An antibody Fv against Rpo4, substitution by substitution

The starting design was an antibody Fv lying along Rpo4, an RNA polymerase subunit from a Candidatus Woesearchaeota archaeon. Heavy CDR-H3 paired backbone to backbone with the target's I6 to M11 stretch, while CDR-H1 and CDR-H2 sat against the helix carrying Y19 and R22. The light chain covered target K4 to E9 and reached across to E60 and T65. All structures and effects on binding here are a model's plausible guesses, not measurements.

Target sequence: MKPKIISEEPMTLVEVKEYLKRLKEKNIELGFRAAKTEEYLNQVPVLDKKTAIELKEKLESLKITRLKPAMIVKIVDLVPKTLDDLKAVLQGFQSSVSTEDMKKILSVINDVVKE

Starting design: VH: QVQLVQSGAEVKKPGSSVKVSCKASGGSSGIYTYGWVRQAPGQGLEWVGSVDDLLGTANYARKFQGRVTITADKSSNIAYMELTSLRFEDTAVYYCARQALSIDLDGLFRIVFTEVVWGQGTTVTVSS VL: QSALTQPPSASGSPGQSVTISCTGTYNDIGGYNSISWYQQHAGKVPKLMIFEVSKRASGVPDRFSGSKSGNTASLTVSGLQAEDEADYYCSSLRILPFKAVFGGGTKLTVL

Predicted starting complex, target first:
């Protein structure tokens, strides 16, 4: 029986990885799709949990109206370090972020993720 | 059908601490977030903080930062809220709440949650 | 820290419609849809009425409806009945990490 869903949010890859880890820690069997997702995530570099949480929170605190939740998730997953990389990450979204705001975003990324 | 049962009423002196428990009846085969909300007499609802089973992080409202600790015991299905340095204005009914977290892997990855289940409330009275 | 702003009171006569507003920030209201409304009768625990802006919780009559425009969420109670007299709270909720904020509440009086 599928539970009544009352809200949803996009997830970072770190958050997906943590969810699957927690299921396994509780001896909850992964379904086929979840097991395939885990296999994929074990091969993909992601930020450590603490850094990913900090980056997400600091990006949200900028209060940039045009920076939507799904865009923040993409930034945490891909960690663009230059203006050109950030532009590429954000290009697929309908919301356009000003160059001034992109510089604020980059400042946060480079402050939180030193390498 | 899950029920949250909280510990009984407490009367405390100013400067002391209180630790309220919240036990989920039934199974715990899932990933959960436990939150705490309070209501002082004649006042509105106020979020105190939460802890989630997924990230292992606790988040507290700024008003309570430094005085509150919220934890969950994974093995016993019990969540706790400890509030220290009690003041007269901490007199309130304290509610725990729990929600299950699940993941949607079709297409974009999304976290989803179900309707929040509330405990019956625990009255904490701070008086000298 | 952001709080949600509600009028302290609202009133209407039986059969009328009343709308209660809830104004917050982009991060609380405008950019997210985890917005709920709770009803609380005197001496009772809060009851979830509306979730995800406009969806009615199980057992909630059709005369309760919710909406959002910009940074303001609204609860509309139509066909007002005596039992609708209660306090109403809006809330905004984040899932990861879990964070919540509540409005100050609106006392709805049925005249």
């Amino acid at each position: 029986m599928k539970p009544k869903i009352i809200s949803e949010e996009p997830m970072t890859l770190v958050e997906v990885k943590e969810y699957l880890k927690r299921l396994k820690e509780k001896n909850i069997e992964l379904g086929f799709r979840a097991a395939k997702t885990e296999e994929y995530l074990n091969q993909v570099p992601v930020l450590d949990k603490k850094t990913a949480i900090e980056l997400k929170e600091k990006l949200e605190s900028l209060k940039i109206t045009r920076l939507k939740p799904a865009m923040i998730v993409k930034i945490v997953d891909l960690v663009p370090k230059t203006l050109d990389d950030l532009k590429a990450v954000l290009q697929g979204f309908q919301s356009s972020v000003s160059t001034e705001d992109m510089k604020k975003i980059l400042s946060v990324i480079n402050d939180v993720v030193k390498e | 059908q899950v029920q949250l049962v909280q510990s009984g009423a407490e009367v405390k002196k100013p400067g002391s601490s209180v630790k309220v428990s919240c036990k989920a009846s039934g199974g715990s085969s899932g990933i959960y977030t436990y939150g705490w909300v309070r209501q002082a007499p004649g006042q509105g609802l106020e979020w105190v903080g939460s802890v989630d089973d997924l990230l292992g992080t606790a988040n507290y409202a700024r008003k309570f930062q430094g005085r509150v600790t919220i934890t969950a015991d994974k093995s016993s299905n019990i969540a706790y809220m400890e509030l220290t340095s009690l003041r007269f204005e901490d007199t309130a009914v304290y509610y725990c709440a729990r929600q299950a977290l699940s993941i949607d892997l079709d297409g974009l990855f999304r976290i989803v949650f179900t309707e929040v289940v509330w405990g019956q409330g625990t009255t904490v009275t701070v008086s000298s | 820290q952001s709080a949600l702003t509600q009028p302290p009171s609202a009133s209407g006569s039986p059969g009328q419609s009343v709308t209660i507003s809830c104004t917050g920030t982009y991060n609380d209201i405008g950019g997210y849809n985890s917005i709920s409304w709770y009803q609380q009768h005197a001496g009772k625990v809060p009851k979830l009425m509306i979730f995800e802006v406009s969806k009615r919780a199980s057992g909630v009559p059709d005369r309760f409806s919710g909406s959002k425009s910009g940074n303001t969420a609204s609860l509309t109670v139509s066909g007002l009945q005596a039992e609708d007299e209660a306090d109403y709270y809006c809330s905004s909720l984040r899932i990861l990490p879990f964070k919540a904020v509540f409005g100050g509440g609106t006392k709805l009086t049925v005249l």

Numbering runs sequentially along each chain. Each variant was built on the best design so far, the current lead, and compared with it.

With heavy G30D in CDR-H1, predicted affinity declined from the starting design. The glycine backbone had hydrogen bonded to target K26, but the aspartate could not be placed with confidence, leaving the cause unclear.

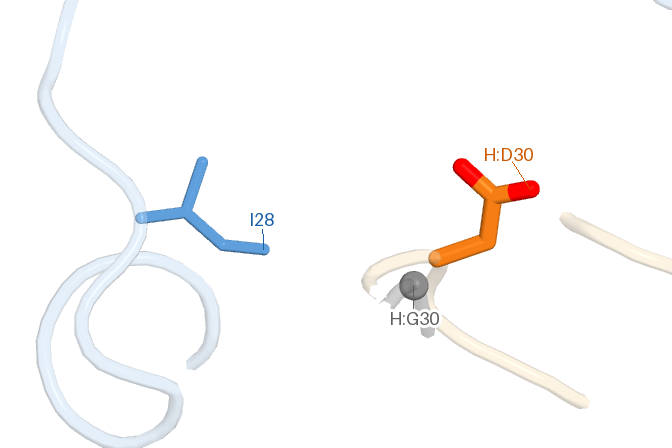
Heavy G30D near target I28, with the old side chain in gray, the new one in orange and the target in blue. In every panel, a dashed line is a polar contact in that particular model; some don't hold up in repeat predictions, and the text doesn't count them.

Heavy L101V in CDR-H3 and light A57P in CDR-L2 together appeared detrimental to predicted binding. Before and after, these positions only grazed target Y19 and K4, respectively. Elsewhere, heavy L105 lost its packing on target T37, and light I95 on target S7 and E8. The cost may have been indirect, and neither substitution could be singled out.

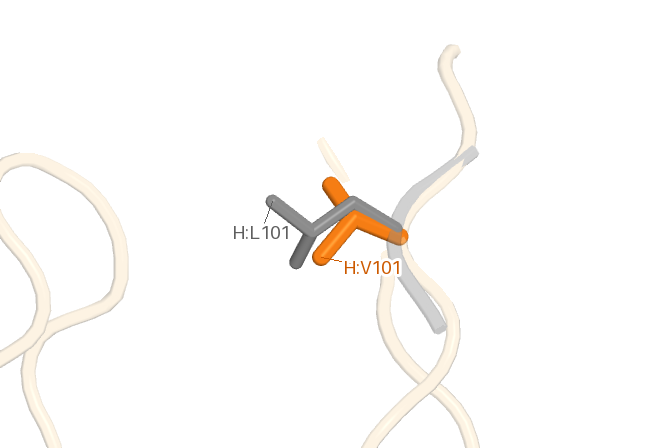
Heavy L101V, with no target residue close enough to be drawn.

Heavy I111L and V112R, both in CDR-H3, pushed modelled binding upward. Leucine kept the backbone hydrogen bond to target E9 and the packing on M11, though it stopped packing on E9. Valine had rested against target I5 and E8, and arginine held on to I5 while forming a salt bridge with E8. A positive charge plausibly suited this acidic strand, although the gain belonged to the pair. This variant became the current lead.

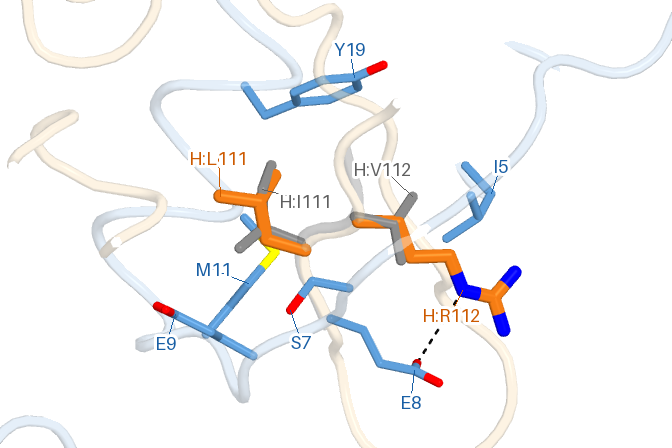
Heavy I111L and V112R with target I5, S7, E8, E9, M11 and Y19.

Heavy I103L and T114L, also in CDR-H3, weakened predicted binding. The first leucine added target V16 to existing contacts with M11 and Y19, and the second added target I5 to P3. The extra packing did not explain the decline, a reminder that touching more of a target need not help.

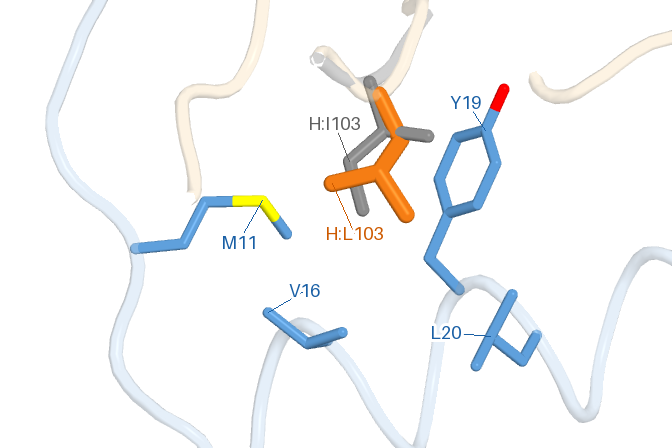
Heavy I103L with target M11, V16, Y19 and L20.

For heavy L54F in CDR-H2, the computed call was improved binding. Leucine had packed on target E18 and Y19, with a backbone hydrogen bond to R22. Phenylalanine kept the packing and lay against R22 in place of that bond, while neighboring heavy D53 gained a salt bridge to R22. An aromatic ring can sit well against arginine, which may have helped in this setting. The substitution was carried forward.

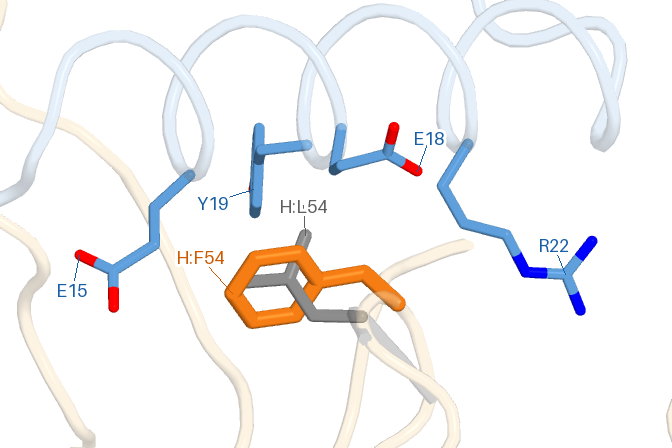
Heavy L54F with target E15, E18, Y19 and R22.

Next door, heavy L55I was modelled and appeared to leave binding unaffected. Isoleucine kept the packing on target E15 and E18 and the backbone hydrogen bond to K49, giving up only the packing on K49. That contact seemed dispensable, and the current lead kept its leucine.

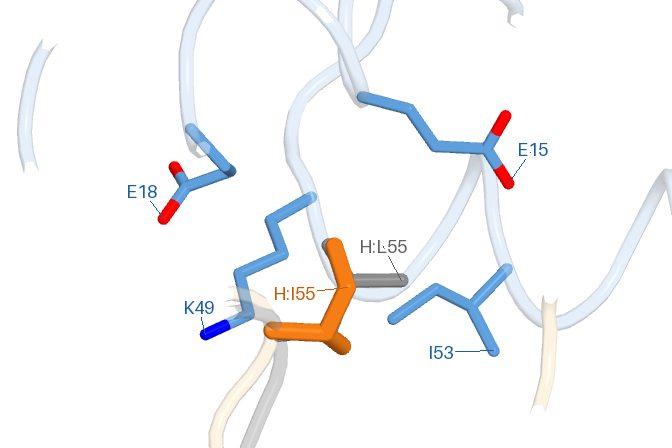
Heavy L55I with target E15, E18, K49 and I53.

Predicted affinity with heavy F113V in CDR-H3 improved on the current lead. Both residues made backbone hydrogen bonds with target I6 and S7, but valine packed on both, whereas phenylalanine had packed only on S7. Light S34 also gained a hydrogen bond to target S7. Compact, beta-branched valine favors strands and may have let both chains settle more closely. This became the current lead.

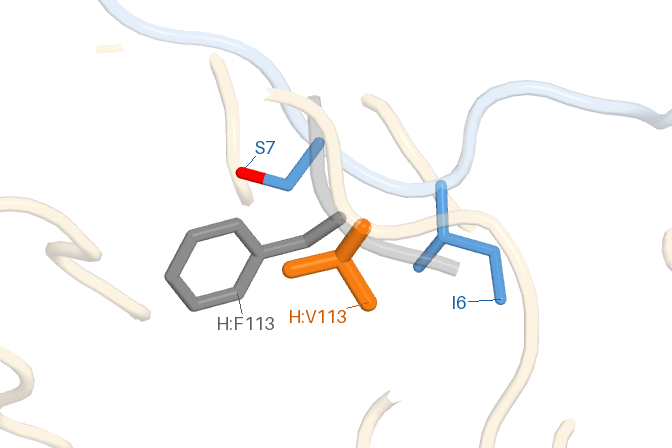
Heavy F113V with target I6 and S7.

Light A57D in CDR-L2 and light I95L in CDR-L3 together appeared beneficial to computed binding. Alanine had hardly reached target K4, whereas aspartate formed a salt bridge with it. Leucine reproduced isoleucine's packing on target S7, E8 and E9 and its backbone hydrogen bond to E9. The new charge pair was the more obvious explanation, but neither substitution was tested alone. Both were kept.

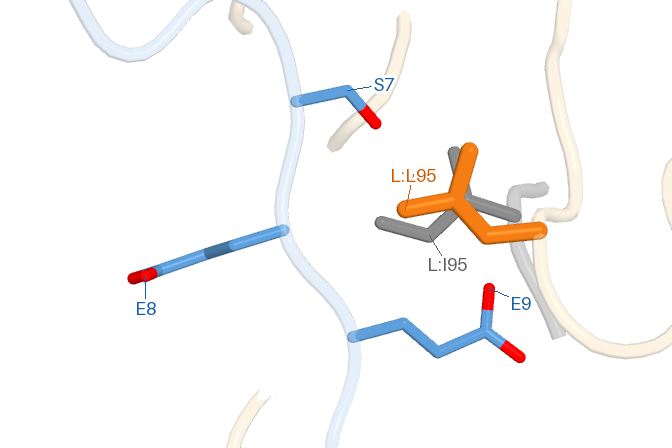
Light I95L with target S7, E8 and E9.

Back in CDR-H3, heavy L111T pushed predicted binding downward. Threonine preserved the backbone hydrogen bond to target E9 and the contact with M11, but traded packing on Y19 for packing on E9. A smaller, more polar side chain was probably a poorer match for the hydrophobic surface around M11.

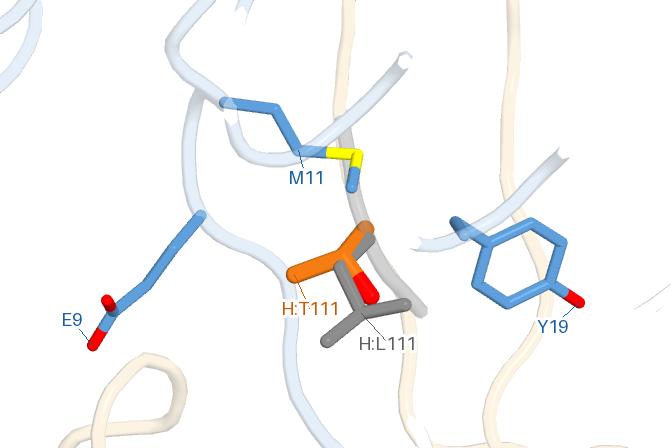
Heavy L111T with target E9, M11 and Y19.

Heavy I31E in CDR-H1 weakened modelled binding. Isoleucine had nestled against target Y19, R22 and L23, while glutamate merely brushed Y19, L23 and I28. Heavy D53 also lost its salt bridges to target R22 and K26, and heavy G30 its hydrogen bond to K26. Despite the positive charges nearby, this spot seemed to need a hydrophobic side chain to seat the loops.

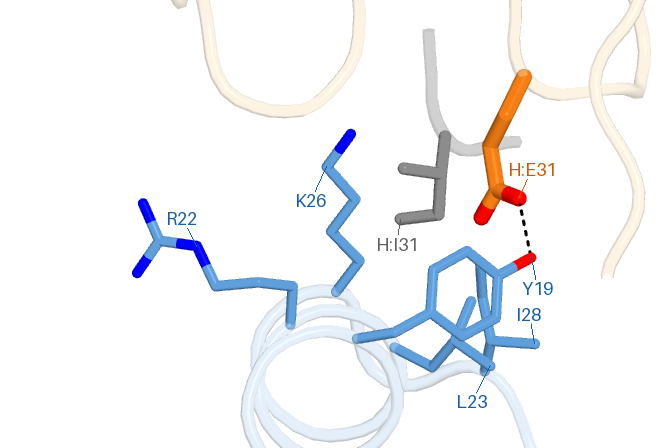
Heavy I31E with target Y19, R22, L23, K26 and I28.

For the reversion heavy F54L, the computed call was essentially unchanged binding. Leucine still packed on target E18 and Y19 but let go of R22. The ring's earlier advantage therefore seemed to depend on the rest of the design. Phenylalanine stayed in the current lead.

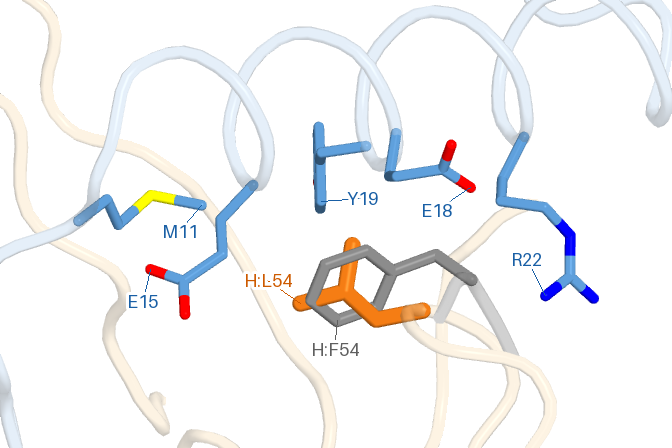
Heavy F54L with target M11, E15, E18, Y19 and R22.

Heavy I103L was then modelled alone and appeared to leave binding about the same. Leucine kept target M11 and Y19 and added L20. This cast suspicion on heavy T114L for the earlier decline, though the current lead had changed in between. Isoleucine was retained.

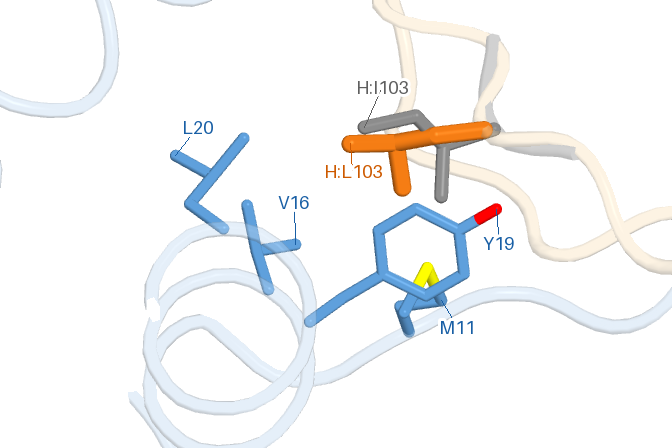
Heavy I103L with target M11, V16, Y19 and L20.

With heavy G30D tried again, predicted affinity showed no real departure from the current lead. This time aspartate kept glycine's backbone hydrogen bond to target K26, without adding a salt bridge. Its earlier penalty evidently did not hold in every background, but glycine stayed.

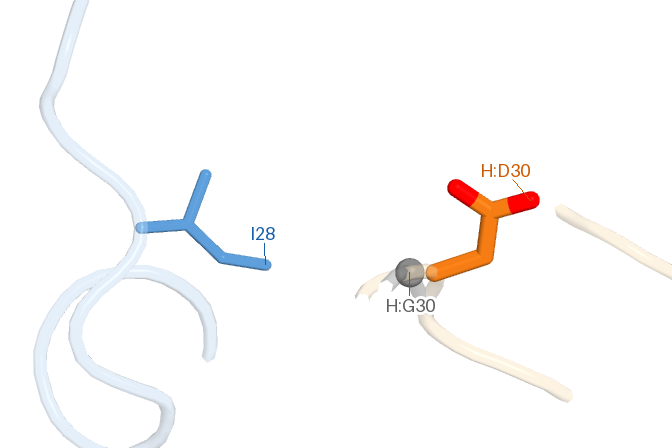
Heavy G30D near target I28.

Heavy D53Q in CDR-H2 and heavy V116F in CDR-H3 together appeared inconsequential for predicted binding. Glutamine replaced aspartate's salt bridges to target R22 and K26, and its backbone bond to R22, with a hydrogen bond to K26. Phenylalanine lost valine's packing on target I6 and found no stable partner. Gains elsewhere, including a backbone bond between heavy E115 and target K4, may have compensated. Neither substitution was kept.

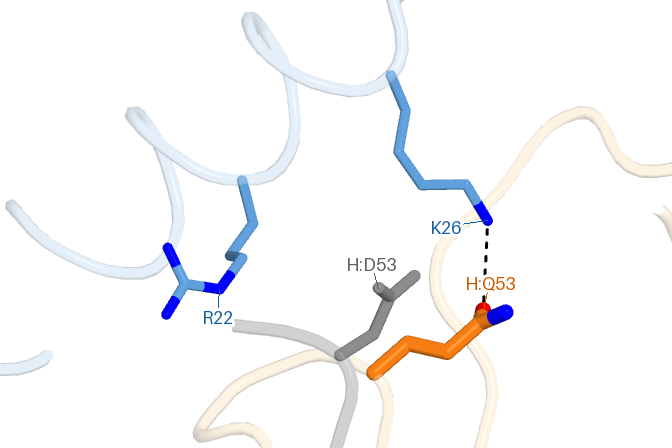
Heavy D53Q with target R22 and K26.

Light L96V in CDR-L3 moved modelled binding neither up nor down. The shorter valine lost target E9 and M11 but kept its packing on E15 and backbone hydrogen bond to K56. Heavy F54 picked up target M11 and E15, perhaps making up the difference. Leucine remained.

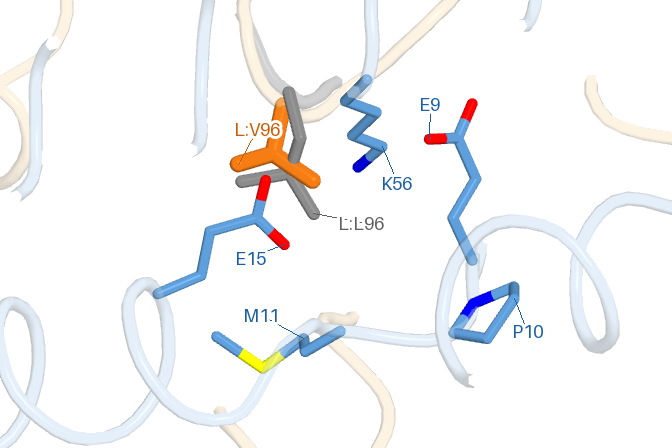
Light L96V with target E9, P10, M11, E15 and K56.

Heavy S102E in CDR-H3 had no appreciable effect on predicted binding. Serine and glutamate both only skimmed target Y19, so the added charge seemed to have little to act on. It was not carried forward.

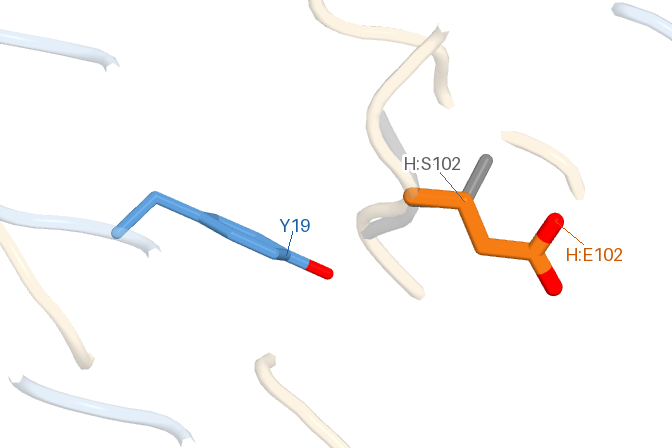
Heavy S102E with target Y19.

The best design overall carried heavy L54F, I111L, V112R and F113V with light A57D and I95L. Its predicted binding was far better than the starting design's, and its interface was modelled with confidence.

Final design: VH: QVQLVQSGAEVKKPGSSVKVSCKASGGSSGIYTYGWVRQAPGQGLEWVGSVDDFLGTANYARKFQGRVTITADKSSNIAYMELTSLRFEDTAVYYCARQALSIDLDGLFRLRVTEVVWGQGTTVTVSS VL: QSALTQPPSASGSPGQSVTISCTGTYNDIGGYNSISWYQQHAGKVPKLMIFEVSKRDSGVPDRFSGSKSGNTASLTVSGLQAEDEADYYCSSLRLLPFKAVFGGGTKLTVL

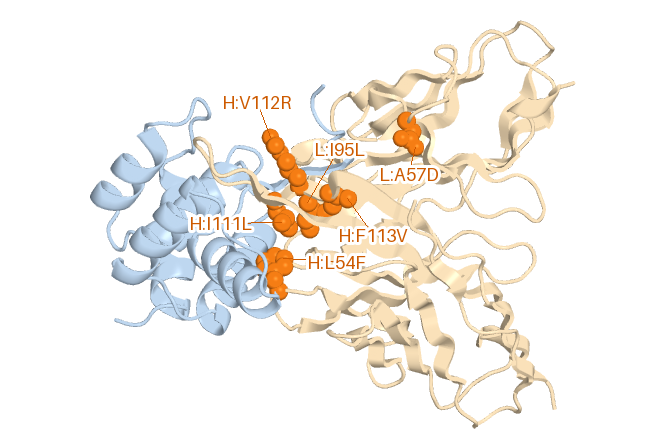
The final complex, with the target in pale blue, the binder in pale orange and side chains that differ from the start as orange spheres.

For this target, the predictions favor a CDR-H3 whose positions 109, 111 and 113 pair with the backbone of the target's I6 to M11 stretch, with compact valine at heavy 113. They favor hydrophobic side chains at heavy 31, 54, 103 and 111, around target M11, Y19 and L23. Heavy L105 and F109 extended that packing to target T37, though neither was varied. Charges looked most useful where they met a direct partner, as with heavy R112 at target E8 and light D57 at target K4, although each arrived with a second substitution.

The predictions argue against glutamate at heavy 31, threonine at heavy 111 and a return to bulky phenylalanine at heavy 113, and they give reason for caution with the heavy L101V and light A57P pair and with heavy T114L. Heavy 55 and 102 and light 96 tolerated the substitutions tried. Heavy 30 and 54 gave different answers in different backgrounds, so a substitution is best judged in the design that will carry it.